Mutational analysis of a minibinder against an IclR-ED domain

The target was the IclR-ED domain of the p-hydroxybenzoate hydroxylase transcriptional activator from Acinetobacter baylyi.

Target sequence: LPKVAQSFLNLLCAQTSLTFSIVVLDEHEVVPVARSYLPQQDNLRVSPYGMHLGNRLPAHATSTGKVLLSVLDREVQIEWIEKYGLKRLTPYTITDEHTFLETLDAVRQSDYCLSTEEHELGLIAIAVPVLNAQGLTIAALNCMSQTNRVQPQYLIDQVLPLLRNTANELRNLV

Starting minibinder sequence: HETMDEALERRLPESPAYNRPLQALLDARDNPDTSPADMQRAMADFLLEGLRIEQEVEAEEAAASS

Backbone model:
């Protein structure tokens, strides 16, 4: 999956100048296993936020984590929250169990998640599920940027269709 | 005395060609009762082990090229 996805990620990066990754859920954390490279970062010397392969981020505060949790059975979601908690990382982190479960329901219904500043102030991300041939979610495909560079509506209107098309093409290859 | 087959079985989990997460992923794929959580865990285990192996190979190749 990561090697096959690499050319798709780089194409998305070339089209948008944004950073893309494939992410998996490992217990309470999400971990990128493939990522694009942003050629325009030479002037800023800024690493993609949370995009280093193998880096670990708290799942509940990420768009990818909410996508991956959203497809689990409700009892598994409740057990997950009880086991790992919903630690506050910013003023915007969802820490209420009822609110978090409602968020997961909305993500499952829409098949995408937009997360604004929940893990780190200034970061915004959008993610979609990657399905296998059997229709089960196996990973998440995301785009991450900064709130001062992109508007949420741009991610929904312009980037989300690209993410959905790419996830569909990856499904044919896994 | 340990046979050659037994020695090989003890060493295969350390080989790039033999991978317990790969077998678990294949078993999950073939089981029609696999839950969404179990499928994600099997895929994550496989991909994370693959990433770890790739990073080890890259480090070994860099050292050999210096």

All structures and changes in binding described here were computed from models of the interface, and none was measured.

The first candidate carried Ala7Val and Asn19Gln, in the binder's first and second helices, where neither original residue had a steady contact with the target. In this mutant, predicted binding was preserved. Neither new side chain engaged the target, although binder Leu51 picked up target Val33. The starting design was retained.

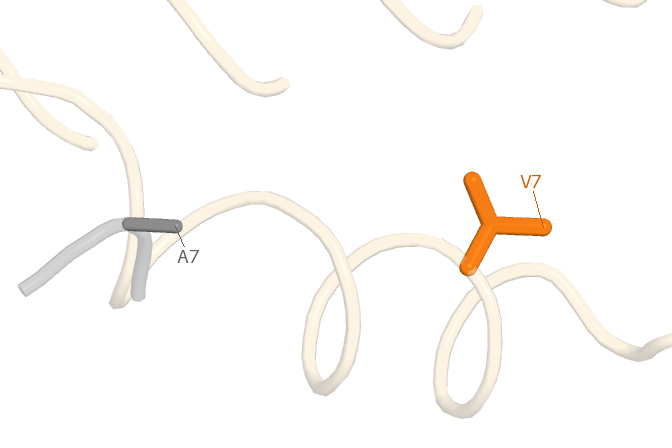
Ala7Val, with the old binder laid onto the new pose, the old side chain gray and the new orange; target residues, blue in other close-ups, are too distant to be drawn. Each close-up shows one of several predicted models, with close polar atoms joined by dashes; a bond that most other predictions lack is treated as absent in the text.

Gln40Phe and Ala44Phe altered the third helix. Gln40 had rested against target Leu68 and hydrogen-bonded to its backbone, while Ala44 had touched target Val24. With these modifications, predicted affinity fell sharply. The binder could no longer be placed reliably, perhaps because two bulky rings did not fit and phenylalanine could not replace the hydrogen bond.

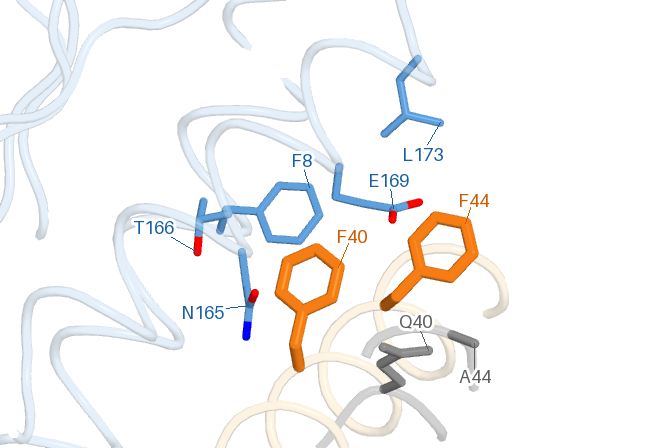
Gln40Phe and Ala44Phe, with the old binder laid onto the new pose, near target Phe8, Asn165, Thr166, Glu169 and Leu173.

Met39Leu and Gln40Gly changed the same glutamine and its neighbour, which had packed against target Leu136 and Ile138. The pair was a heavy loser in predicted binding, and its bound position was uncertain. Glycine removes the hydrogen-bonding side chain and tends to destabilize helices, though the change at position 39 may also have contributed.

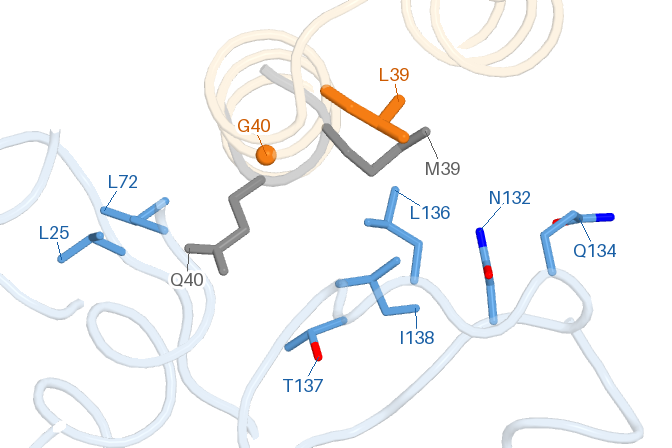
Met39Leu and Gln40Gly with target residues including Leu72, Leu136, Thr137 and Ile138.

Asp5Glu and Gln55Glu replaced a first-helix residue without a regular partner and a third-helix residue that grazed target Leu53. The combination was predicted to harm binding. Glu5 remained free, Glu55 brushed target Leu53 and Gly54, and binder Pro36 settled against target Val71. These contacts offered no clear explanation, although a charge beside leucine may have been unfavorable.

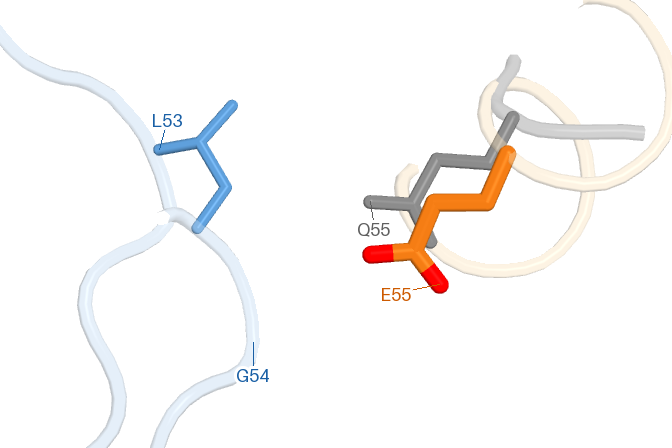
Gln55Glu beside target Leu53 and Gly54.

Met4Arg, at a first-helix position with no lasting contact, accompanied Gln40Thr, at the link to target Leu68. The starting design remained the better predicted binder. Arg4 found no partner, and Thr40 only skimmed target Leu72 and Thr137, probably being too short to make the original hydrogen bond. Gains elsewhere, including a salt bridge from binder Asp5 to target Lys3, did not compensate.

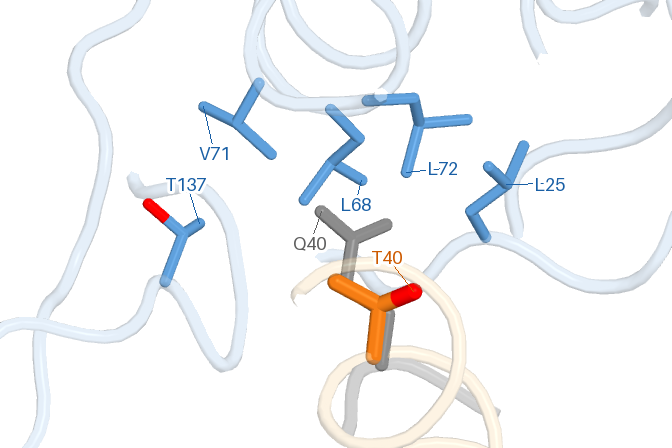
Gln40Thr among target Leu25, Leu68, Val71, Leu72 and Thr137.

Leu48Phe and Glu54Tyr both lay in the third helix, where Leu48 had contacted target Val24, Asp26 and Val31 and Glu54 had been unengaged. Together they lowered predicted affinity. Yet Phe48 kept those partners and added target Val33, while Tyr54 hydrogen-bonded to target Tyr37 and Arg45 and leaned on Leu53. The added contacts did not explain the loss; possibly the ring fitted the valine patch less well than leucine.

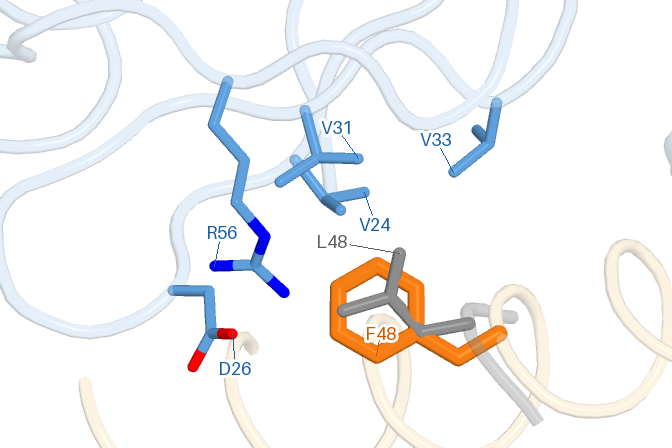
Leu48Phe with target Val24, Asp26, Val31, Val33 and Arg56.

Arg29Thr, in the second helix, and Pro36Met, in the third, changed marginal contacts: Arg29 with target Gln134, and Pro36 with target Val71 and Leu72. The mutant's modelled binding was essentially preserved, and it was not adopted. Thr29 stayed marginal, whereas Met36 packed against target Val71, Leu72, Leu136 and Thr137. Binder Met39 lost target Ile138, however, and binder Arg11 approached the like-charged target Lys3, so gains and losses may have cancelled.

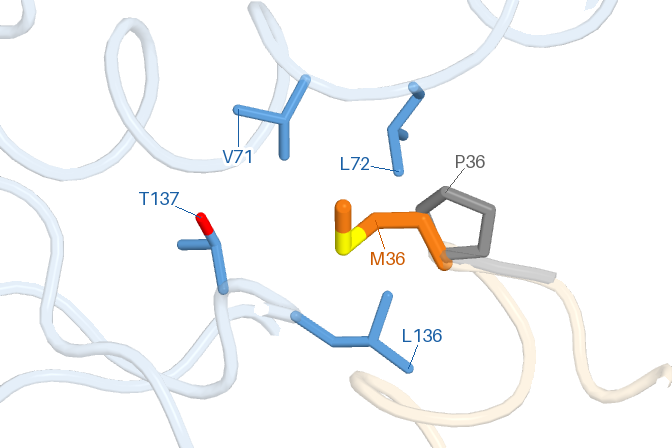
Pro36Met with target Val71, Leu72, Leu136 and Thr137.

Leu48Phe, at the target's valine patch, was next paired with Leu51Ile, one helical turn along, where leucine had lain against target Leu53. Through this modification, computed affinity fell. Phe48 retained the original partners, but Ile51 met target Val33 in place of Leu53. Both candidates containing Phe48 had thus lost ground, suggesting a preference for leucine, although neither isolated that mutation.

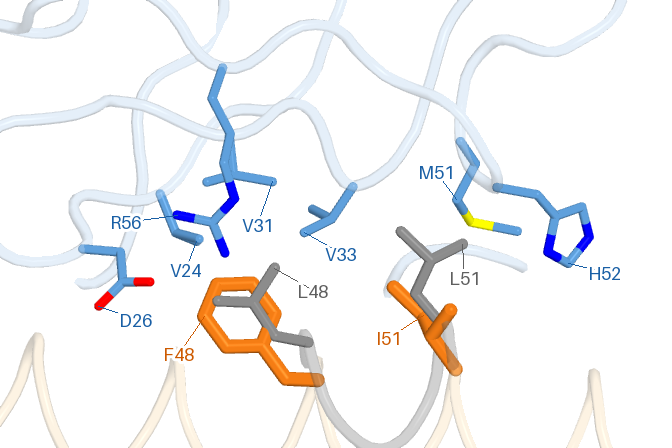
Leu48Phe and Leu51Ile with target residues including Val24, Asp26, Val31 and Val33.

Phe46Trp and Glu54Arg replaced two third-helix residues that had no persistent target contact. The pair was a winner in predicted binding and became the best design so far. Trp46 lightly touched target Leu1, and Arg54 did the same at target Leu53. Longer side chains may have covered these hydrophobic residues at the interface edge, but such faint contacts left the cause uncertain.

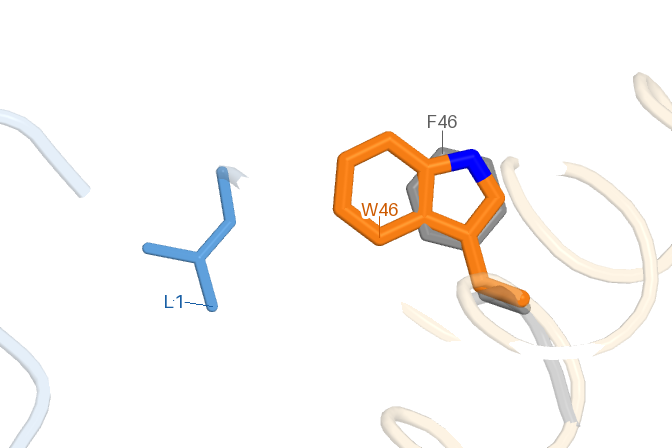
Phe46Trp beside target Leu1.

On this new background, Arg41Asp and Gln55Tyr changed a third-helix arginine salt-bridged to target Asp26 and the glutamine near target Leu53. The effect on modelled binding was harmful. Asp41 had no steady partner, although Tyr55 gained packing and hydrogen bonds with target Arg45 and Leu53. Placing a negative charge near target Asp26 plausibly outweighed those gains.

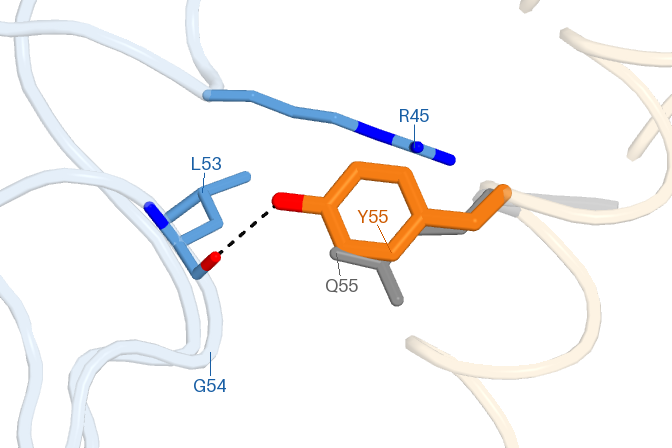
Gln55Tyr with target Arg45, Leu53 and Gly54.

Arg29Ser altered the light contact with target Gln134, and Leu47Met changed a third-helix residue seated on target Leu1, Pro2 and Val33. The best design so far remained the stronger predicted binder. Ser29 grazed target Asn132 and Gln134, while Met47 kept the leucine's partners and added target Val24. The contacts did not account for the decline, though flexible methionine may have cost more to hold in place.

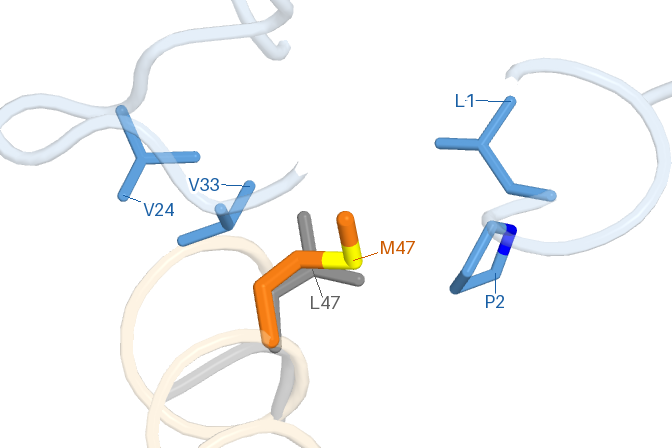
Leu47Met with target Leu1, Pro2, Val24 and Val33.

Leu47Asn and Leu51Met replaced that same leucine and the one resting on target Leu53. They greatly lowered predicted affinity, and no dependable binding arrangement emerged. A short, polar asparagine was probably ill suited to the hydrophobic surface facing position 47, but its effect could not be separated from that of Met51.

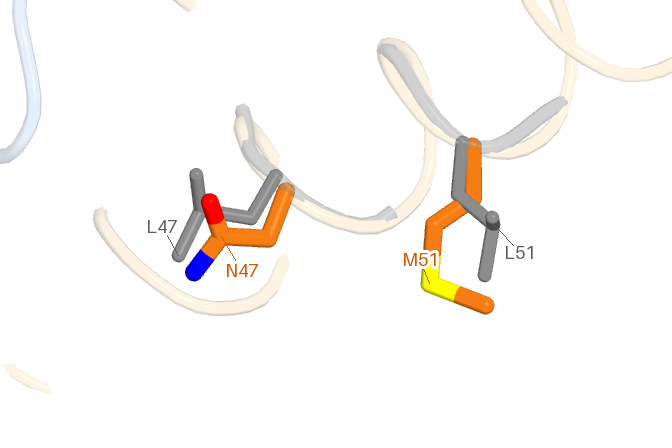
Leu47Asn and Leu51Met, with the old binder laid onto the new pose and no target residue near enough to draw.

Ala7Val was combined with Arg54Gln; the alanine had been unengaged, and the arginine had just reached target Leu53. In this mutant, predicted binding was slightly diminished. Val7 brushed target Leu1 and Val4, and Gln54 made no steady contact. Binder Glu9 also lost a salt bridge to target Lys3, and binder Leu47 lost target Leu1. The result was compatible with a modest contribution from Arg54.

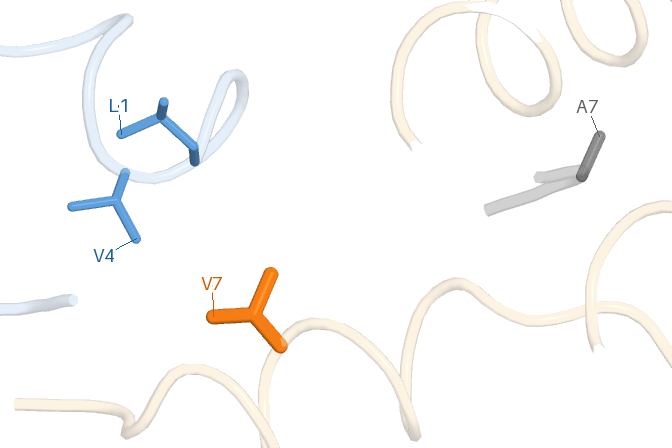
Ala7Val near target Leu1 and Val4, with the old binder laid onto the new pose.

Pro36Ser and Glu49Ala modified the proline bordering target Val71 and Leu72 and a third-helix glutamate without a partner. Expected affinity held steady, and the pair was not carried forward. Ser36 loosely touched those residues and target Leu136 and Thr137, while Ala49 remained free. The salt bridge from binder Arg41 to target Asp26 disappeared, suggesting that it was not essential.

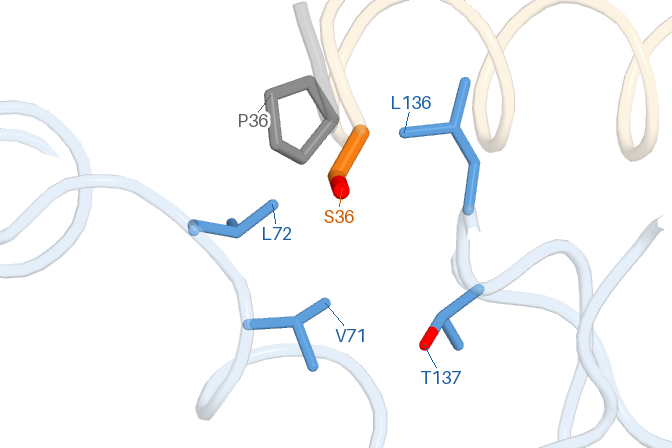
Pro36Ser with target Val71, Leu72, Leu136 and Thr137.

Ala7Val and Asn19Gln, still at positions without steady contacts, were then tested on the design containing Trp46 and Arg54. The best design so far was slightly outperformed in predicted binding, and this candidate replaced it. Neither new residue engaged the target. Any benefit was presumably indirect, perhaps reflecting glutamine's greater helical tendency, and it had not been apparent on the starting background.

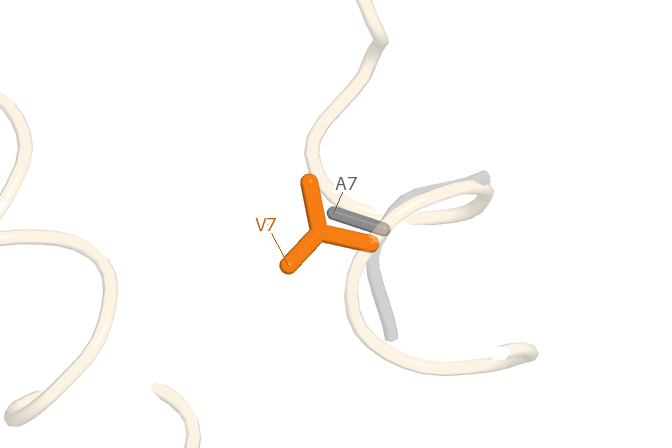
Ala7Val, with no target residue close enough to draw.

Ala44Ser and Asp45Glu changed the alanine against target Val24 and its unengaged neighbour in the third helix. For computed binding, they were detrimental. Ser44 kept that contact and hydrogen-bonded to the backbone of target Leu25, while Glu45 stayed free. Binder Arg41 and Leu47 lost target Asp26 and Leu1, respectively. The new bond may not have repaid the cost of removing water from a hydroxyl group.

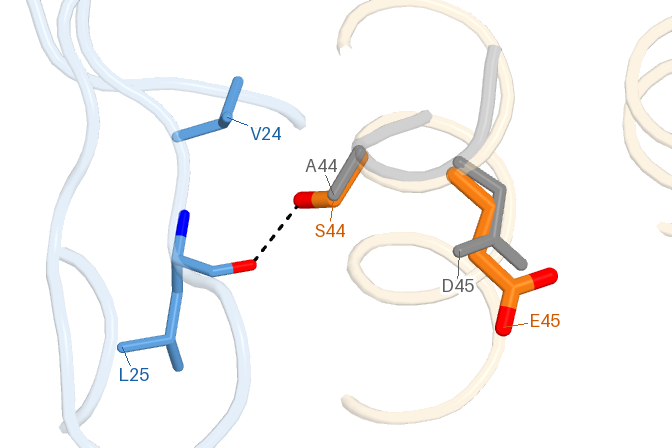
Ala44Ser and Asp45Glu with target Val24 and Leu25.

Gln40Phe and Leu47Val replaced the glutamine bonded to target Leu68 and the leucine facing target Leu1, Pro2 and Val33. The best design so far was by far the better predicted binder. The candidate had no well-defined placement, plausibly because it both gave up the hydrogen bond and shortened a central hydrophobic side chain.

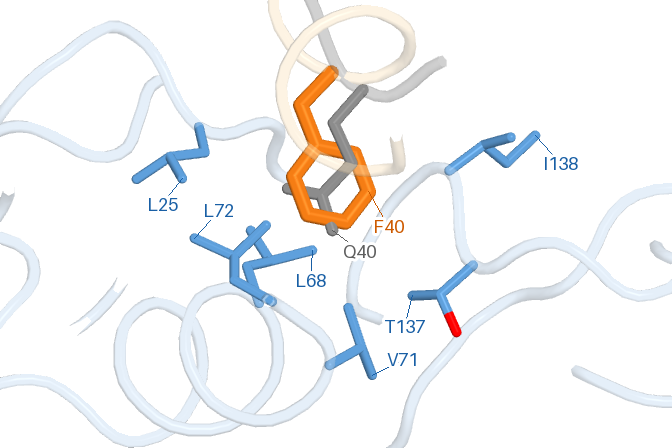
Gln40Phe among target Leu25, Leu68, Val71, Leu72, Thr137 and Ile138.

Pro21Ala and Gln55Met changed a second-helix proline with no regular target contact and the glutamine grazing target Leu53. The pair raised predicted affinity and was kept. Ala21 stayed off the interface, and Met55 still touched target Leu53 only lightly. Alanine may have steadied the helix, or methionine better suited a nonpolar neighbour; the contacts could not distinguish these possibilities.

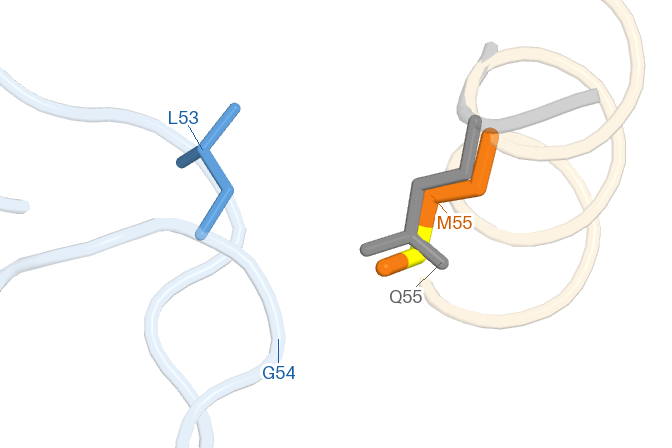
Gln55Met beside target Leu53 and Gly54.

The best design overall combined Ala7Val, Asn19Gln, Pro21Ala, Phe46Trp, Glu54Arg and Gln55Met. It was predicted to bind far better than the starting design, through a confidently modelled interface.

Final sequence: HETMDEVLERRLPESPAYQRALQALLDARDNPDTSPADMQRAMADWLLEGLRIRMEVEAEEAAASS

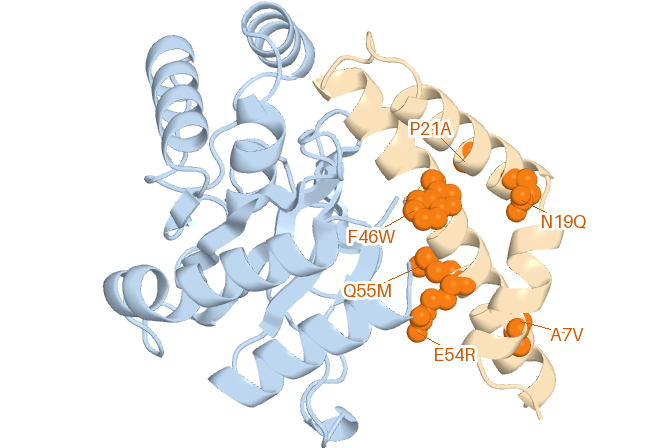
The final complex, with the target pale blue, the binder pale orange and the side chains that differ from the start as orange spheres.

Taken together, the predictions favored a binder whose third helix kept its original, largely hydrophobic binding face. Met39 and Met43 covered target Ile138, with Met39 also reaching Leu136, and Gln40 supplied a polar side chain long enough to bond to the backbone of target Leu68. A small, nonpolar Ala44 suited target Val24. Leucines at binder positions 47, 48 and 51 met target Leu1 and Val33, Val24 and Val31, and Leu53, respectively. Binder Arg41 complemented target Asp26, although one candidate lost that salt bridge without apparent cost.

The predictions disfavored every candidate that replaced Gln40, Ala44 or one of those leucines, even when it added contacts, as well as the one with an acid at position 41. Position 36 appeared tolerant. The favored changes lay around the core: tryptophan at 46, arginine at 54 and methionine at 55 along the rim, and substitutions away from the interface that may have supported the fold. Because mutations were made in pairs, each single-residue preference remained an inference.